Q: How does a nanobody grip a surface where nonpolar side chains lie among charged groups and exposed backbone? It has to cover the oily parts without leaving buried polar groups unpaired. The target here is a bacterial flagellar hook protein FlgE/F/G-like D1 domain-containing protein.

Target sequence: MYSMQGIVRKSICNATNQFEKLGYVGNNLANMNTRGYKSVNFEQMLKEDGYITGAVRSDYKQGSIQITSNPYDVAISGVGFIPVVSPEGEVAYTRDGSFKQGKDGYLVTNDDWIVGEGIKIPTNCYKFEIKPNGEVFSYDAADTEPKKLGTIPLVRFASQENLEQAGMNKLVPTEDSGEPELVKDHECFCQNNLENSNTNIYSSVSDMLRLNASMLASMRMMKVVDDMYNKAINIRE

Starting nanobody: QLQLVESGGGLVQAGGSMRLSCAASRNSGPTTYGWHRQAPGKQRELVAKIGVVTISYADSVKGRFTISRDNTKNTVYLQMNSLKVEDTAVYYCAAYTPLRDQTYWGQGTQVTVSS

Computed backbone of the complex, before any changes:
Amino acid sequence: MYSMQGIVRKSICNATNQFEKLGYVGNNLANMNTRGYKSVNFEQMLKEDGYITGAVRSDYKQGSIQITSNPYDVAISGVGFIPVVSPEGEVAYTRDGSFKQGKDGYLVTNDDWIVGEGIKIPTNCYKFEIKPNGEVFSYDAADTEPKKLGTIPLVRFASQENLEQAGMNKLVPTEDSGEPELVKDHECFCQNNLENSNTNIYSSVSDMLRLNASMLASMRMMKVVDDMYNKAINIRE
Amino acid sequence: QLQLVESGGGLVQAGGSMRLSCAASRNSGPTTYGWHRQAPGKQRELVAKIGVVTISYADSVKGRFTISRDNTKNTVYLQMNSLKVEDTAVYYCAAYTPLRDQTYWGQGTQVTVSS
């Protein structure tokens, strides 16, 4: 009877672990079209006693860069993040450069966080230009001199894997990540471009199918043991 | 409305040190804080400015003053070392809020440096 109870406990533990991993795979797939999204992986480990455990790890590999027609879009080519400030004064960092013009003319994220320290777009802006070094310019007309509006800052962290998610597409530093450092003399910004999610759709769908099959097998094992238990009880009668 | 409360001012001997604090009420999304000072009979001048990632100082205070911020407490600090008599002024905290396109000011704190 110990071996049957041991099988049931391992089956429950392994099913629970597989369900947890399925949640992370599902979240990555839900964000496969989310700009700048970095996938979060649940890495499983089989212990010598037959139980499965897991750890969560973020993947900061560069996503593909896609050309857009929106002059407020900017992609980061390389390492780094753009600081943004909430209406409440919270500071966060993002790889999602899908920006827009806010109500007061400031460059903002889609949820109205200020990009950097504030870049005001004039009402008579004929052309909006983001240089690769982050400098932002406007032109009043085709033949006019550009006016510098500000600079989109780029920051890096000593240990970016230790950044904490603070909502969709925003990251905050932790004690282990280090403080943000301004990147000087870079050419990382690409106007009219957005970084795609680094989620691999093929491997994620394959993982979901495999996890579903494993969970069904675990549930069938628990039913077999339960049926064997019921038959053993009835024979003793 | 953003409210700014300065503290830490007072009297100090030349060559001494002093730390000013400015606590901001939680709202309006300030991106940039600054310390300004106004000596008697002079115009208010920028002493130090701190944005999200950038820091700048007036030439007269470089190497002696250090500005910092604590985003979890919505507080900005000015550490003033090697104080000189000419640093005597009323020090004002300022915060810029792009969402309201407005700069907010504190009441000021007196710093007096005696020789």

A: Every structure and outcome here is computed rather than measured, with binding judged by scoring a predicted interface. Numbering runs sequentially along each chain, without an antibody scheme. Initially, the binder's CDR1 loop meets target Val85, Pro87, Ile114 and Glu117. CDR2 meets target Glu117 and a nonpolar patch around Val155, while CDR3 reaches target Pro87, Tyr106, Ile114 and Lys120.

Q: With that as the baseline, what do Gly29 to Ser and Thr31 to Arg do in CDR1?

A: The predicted effect is negative. In the baseline, Gly29 makes a backbone-to-backbone hydrogen bond with target Pro87, and Thr31 rests against target Val85, Ile114 and Glu117, bonding to the glutamate's backbone. Larger side chains may crowd this region, but the variant cannot be placed reliably.

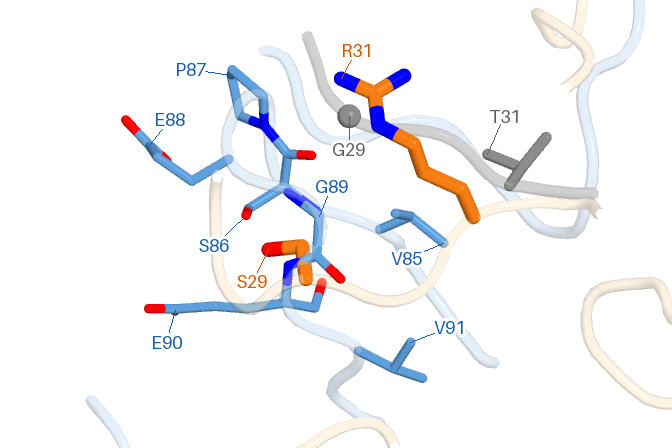
Gly29 to Ser and Thr31 to Arg, overlaid on the earlier pose near target Val85 and Pro87, with old side chains gray, new ones orange and target residues blue. Throughout, dashed lines are the polar contacts of just the one model drawn; the text goes by what most predictions agree on, which may be fewer bonds.

Q: What about Thr31 to Ala, with Gly51 to Met in CDR2?

A: This variant is inferior by the score. Alanine lacks threonine's hydroxyl, and methionine adds bulk where Gly51 only grazes target Glu117. Either could hurt, and no dependable pose emerges to distinguish them.

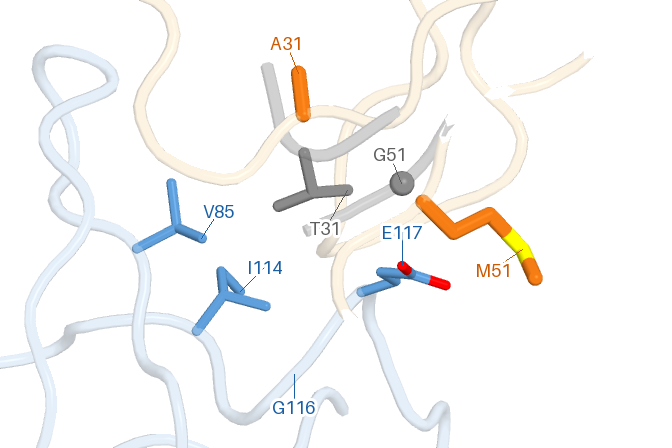
Thr31 to Ala and Gly51 to Met, overlaid on the earlier pose near target Val85 and Glu117.

Q: And Ser28 to Asp in CDR1, with Leu99 to Met in CDR3?

A: The pair is computed to be favorable, and both swaps enter the baseline. Leu99 lies against target Pro87 and Ile114, whereas Met99 reaches target Asp104, Tyr106 and Ile114. Binder position 28 only brushes target Pro87 either way. The flexible methionine may fit better, though its contribution is not isolated.

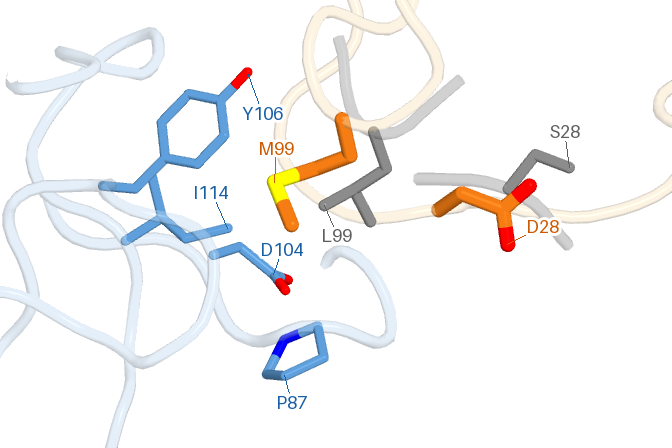
Ser28 to Asp and Leu99 to Met near target Pro87, Tyr106 and Ile114, with the old binder overlaid on the new pose.

Q: How do Gly29 to Asp and Pro98 to Gly fare?

A: They are far inferior by the score. Baseline Gly29 and CDR3's Pro98 use their backbones to hydrogen-bond with target Pro87 and Tyr106, respectively. Adding charge to one loop and loosening the other could disturb both bonds, but the variant's placement is uncertain.

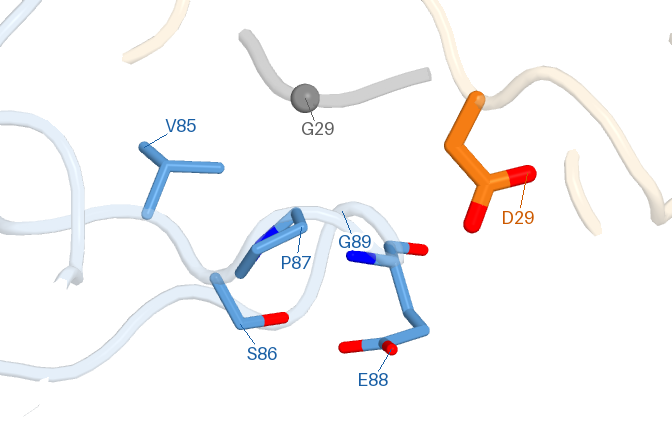
Gly29 to Asp, overlaid on the earlier pose near target Pro87 and Glu88.

Q: What follows from Thr32 to Tyr in CDR1 and Val53 to Asn in CDR2?

A: The predicted effect is strongly negative. Thr32 hardly meets target Glu117, but Val53 nestles against target Pro83, Pro153 and Val155. Polar asparagine probably suits that oily patch poorly, and tyrosine may be too large. Without a trustworthy pose, both ideas remain inferences.

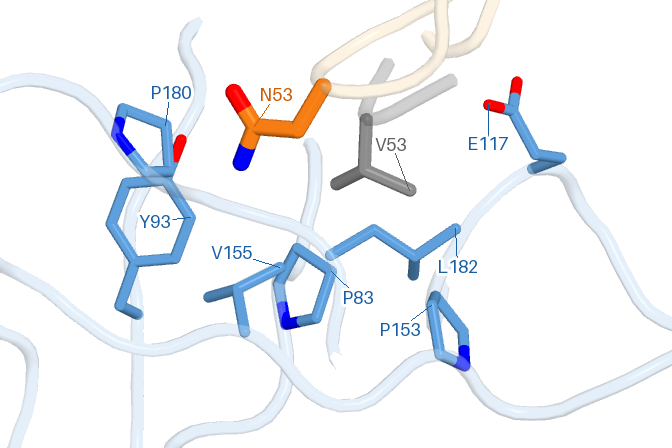
Val53 to Asn, overlaid on the earlier pose near target Pro83, Pro153 and Val155.

Q: What about Thr32 to Val with Val52 to Thr?

A: That combination is computed to be highly unfavorable. Baseline Val52, in CDR2, contacts target Val85, Val91 and Glu117, while binder Thr32 is peripheral. Both swaps roughly preserve shape, which suggests a polarity problem, perhaps a hydroxyl beside the target's valines. The new contacts cannot be assigned reliably.

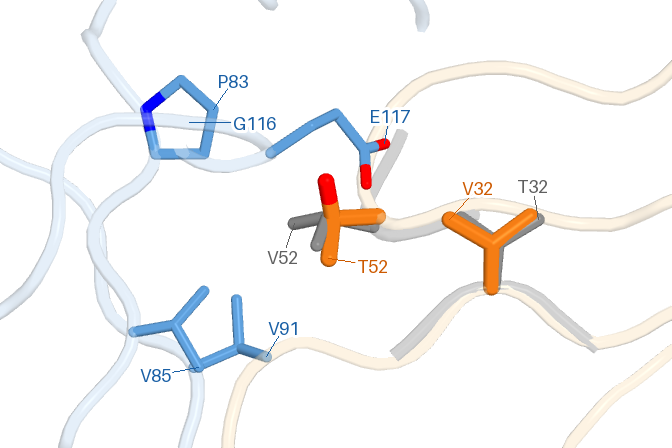
Thr32 to Val and Val52 to Thr, overlaid on the earlier pose near target Val85, Val91 and Glu117.

Q: And Pro30 to Val in CDR1, with Tyr96 to Phe in CDR3?

A: The predicted effect is positive, so this becomes the baseline. Tyr96 has no stable contact in the preceding design, whereas Phe96 leans on target Tyr106. Pro30 contacts target Val85, Ile114 and Glu117, while Val30 merely skims Val85.

Nearby, binder Thr31 regains its packing against target Val85 and Glu117 and its bond to the Glu117 backbone. These gains apparently outweigh binder Val52 leaving target Val85 and binder Met99 leaving target Tyr106.

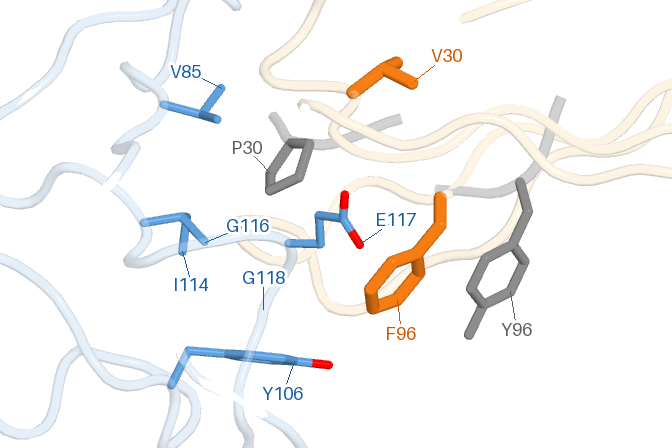
Pro30 to Val and Tyr96 to Phe near target Val85, Tyr106 and Glu117.

Q: What happens with Gly29 to Arg and Thr31 to Asn?

A: The variant is far inferior by the score. Arg29 bonds to the backbones of target Ser86 and Asp112 and lies against Pro87 and Ile114, but glycine's backbone bond is gone. Asn31 keeps target Val85 and loses Glu117. Binder Pro98, Met99 and Asp101 also lose packing, so arginine may gain its contacts at CDR3's expense.

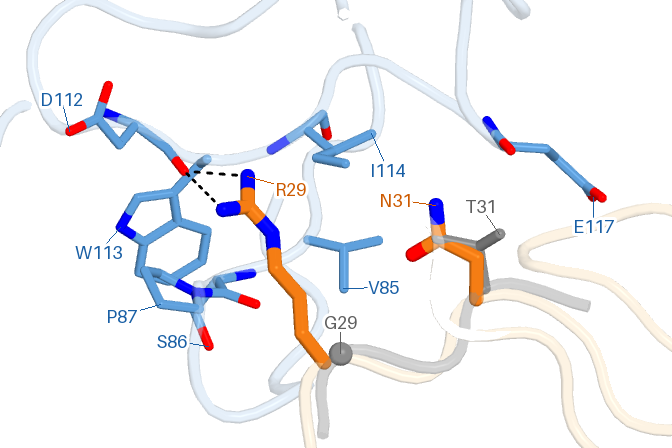
Gly29 to Arg and Thr31 to Asn near target Ser86, Pro87, Asp112 and Glu117.

Q: How about Asn27 to Ser and Asp28 to Tyr in CDR1?

A: These swaps are computed to be unfavorable. Asn27 sits against target Gly89, which the shorter serine scarcely reaches. Tyr28 gains packing with target Glu88, where Asp28 only brushes Pro87, but that seems insufficient compensation.

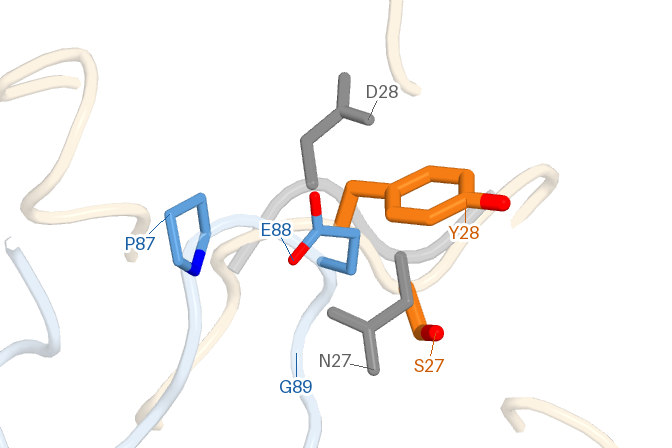
Asn27 to Ser and Asp28 to Tyr near target Pro87, Glu88 and Gly89.

Q: And Asp28 to Tyr with Phe96 to Tyr?

A: Here the predicted effect is negative. Binder position 28 stays marginal, and Tyr96 keeps the packing against target Tyr106 while adding a hydrogen bond. Binder Asp101 loses contact with target Asp104, but the contacts do not clearly explain the result.

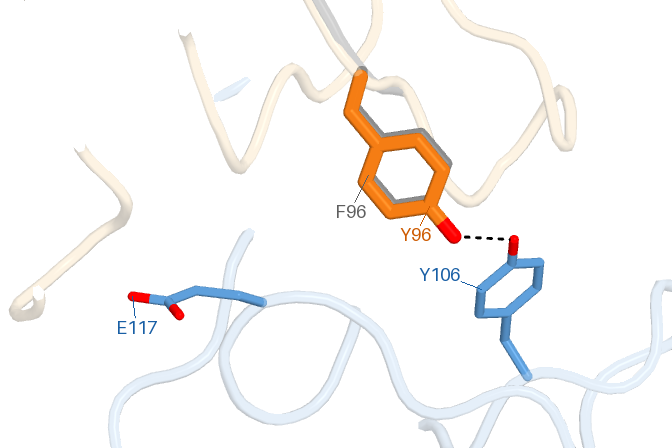
Phe96 to Tyr near target Tyr106 and Glu117.

Q: What do Thr31 to Tyr and Val53 to His do?

A: They are computed to be strongly unfavorable. Baseline Thr31 fits against target Val85 and Glu117, and Val53 against target Pro153 and Val155. Rings may be too bulky for these positions, although the prediction settles on no clear arrangement.

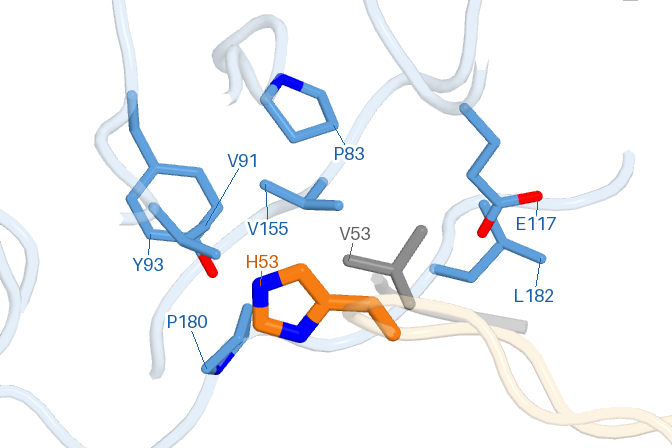
Val53 to His, overlaid on the earlier pose near target Pro83, Glu117 and Val155.

Q: What about Val30 to Ile with Met99 to Tyr?

A: This variant is superior by the score and becomes the baseline. Met99 contacts target Pro87 and Ile114. Tyr99 covers those plus Val85 and Ser86, and hydrogen-bonds to the target backbone at Val85, Asp112 and Ile114. A ring tipped with a hydroxyl plausibly satisfies both the nonpolar surface and its polar backbone. Ile30 loses valine's faint touch on target Val85, so tyrosine is the likelier contributor, though the swaps are not separated.

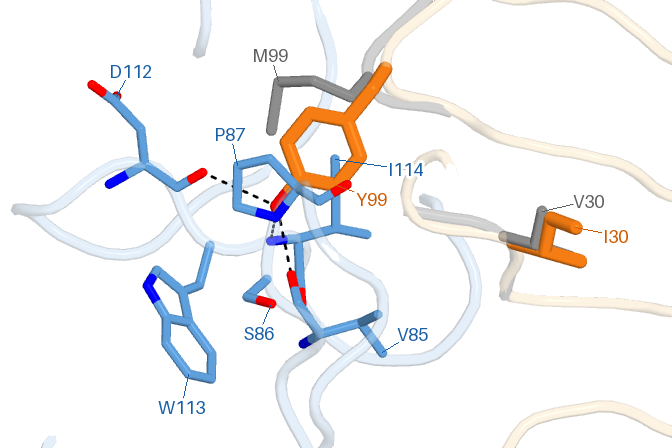
Val30 to Ile and Met99 to Tyr near target Val85, Pro87, Asp112 and Ile114.

Q: How do Thr31 to Ala and Tyr99 to Arg compare?

A: Their predicted effect is strongly negative. Ala31 still touches target Glu117 but loses the hydrogen bond and the Val85 contact. Arg99 retains only the packing with target Pro87 and the bond to the Asp112 backbone, so both loops appear to lose support.

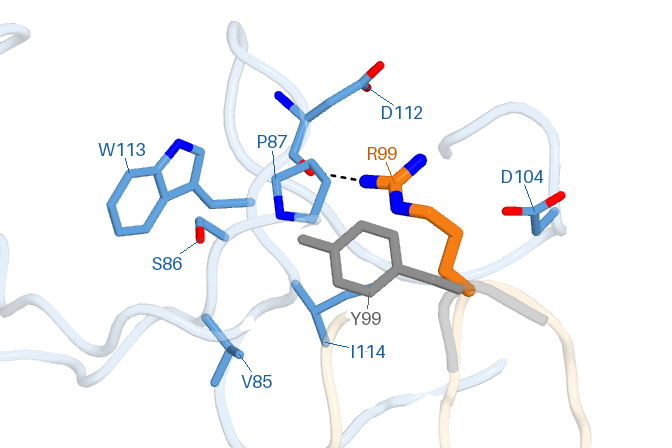
Tyr99 to Arg near target Pro87, Asp112 and Ile114.

Q: And Thr31 to Asn with Phe96 to Tyr?

A: By the score, this is far inferior. Asn31 bonds to the backbone of target Gly116 instead of Glu117 and leaves Val85. Tyr96 trades packing against target Tyr106 for a hydrogen bond. Binder Val53 gains target Pro83, but binder Tyr99 loses its bond to target Asp112. The new contacts seem poor substitutes for the old.

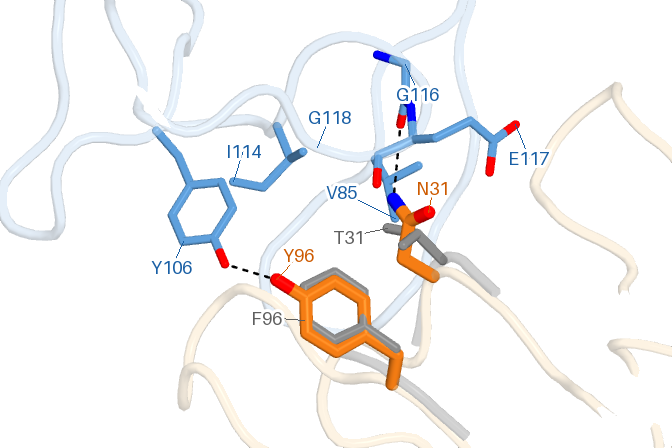
Thr31 to Asn and Phe96 to Tyr near target Tyr106, Gly116 and Glu117.

Q: What about Thr32 to Ala with Tyr99 to Arg?

A: The pair is computed to be unfavorable. Ala32 gives up only a glancing contact with target Glu117, while Arg99 again loses target Val85, Ser86 and Ile114. The penalty is smaller than when Arg99 accompanies Ala31, suggesting that binder Thr31 matters more than Thr32.

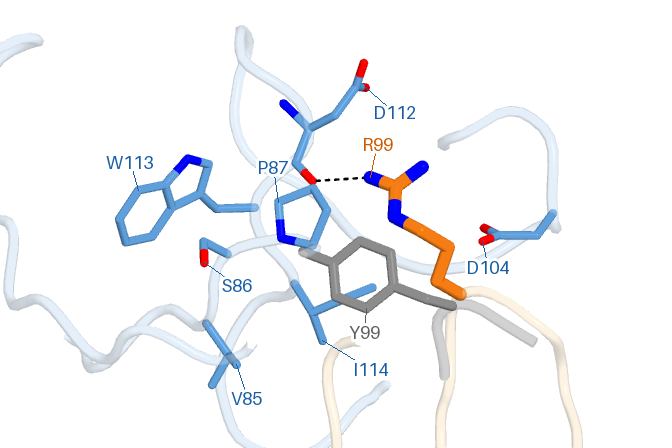
Tyr99 to Arg near target Val85, Pro87 and Asp112.

Q: Which design ranks highest overall?

A: The baseline carrying Ser28 to Asp, Pro30 to Ile, Tyr96 to Phe and Leu99 to Tyr. It is far superior to the start by the score, and its interface is predicted with confidence.

Final nanobody: QLQLVESGGGLVQAGGSMRLSCAASRNDGITTYGWHRQAPGKQRELVAKIGVVTISYADSVKGRFTISRDNTKNTVYLQMNSLKVEDTAVYYCAAFTPYRDQTYWGQGTQVTVSS

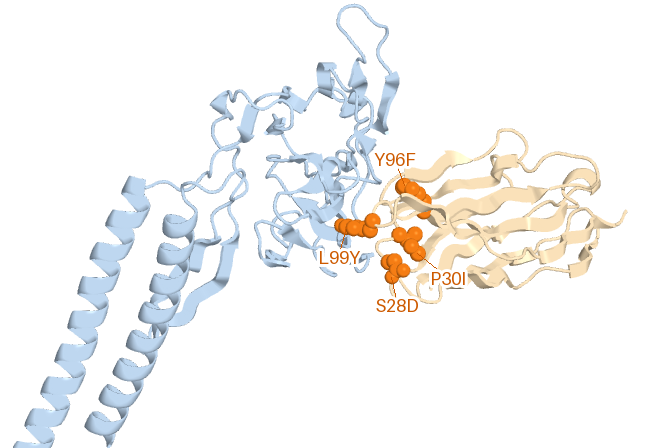
The whole final complex, with the target pale blue, the binder pale orange and side chains that differ from the start as orange spheres.

Q: So what does this target want from a binder?

A: The predictions favor compact residues at the main CDR1 and CDR2 contacts. Binder Gly29 bonds to the backbone of target Pro87, and Thr31 combines packing with a bond to the backbone of target Glu117. Binder Val52 and Val53 cover target Val91, Pro153 and Val155, while binder Thr54 offers target Glu117 a hydrogen bond.

In CDR3, they favor aromatic rings, with Phe96 against target Tyr106 and Tyr99 spanning target Pro87 and Ile114 while bonding to nearby backbone. Binder Pro98 adds packing, and Asp101 forms a salt bridge with target Lys120.

They argue against replacing binder Gly29 or Thr31, putting polar groups at 52 or 53, restoring the hydroxyl at 96, or placing arginine at 99. Because the swaps come in pairs, each preference is an inference. Overall, hydrogen bonds appear most useful when the surrounding packing is preserved.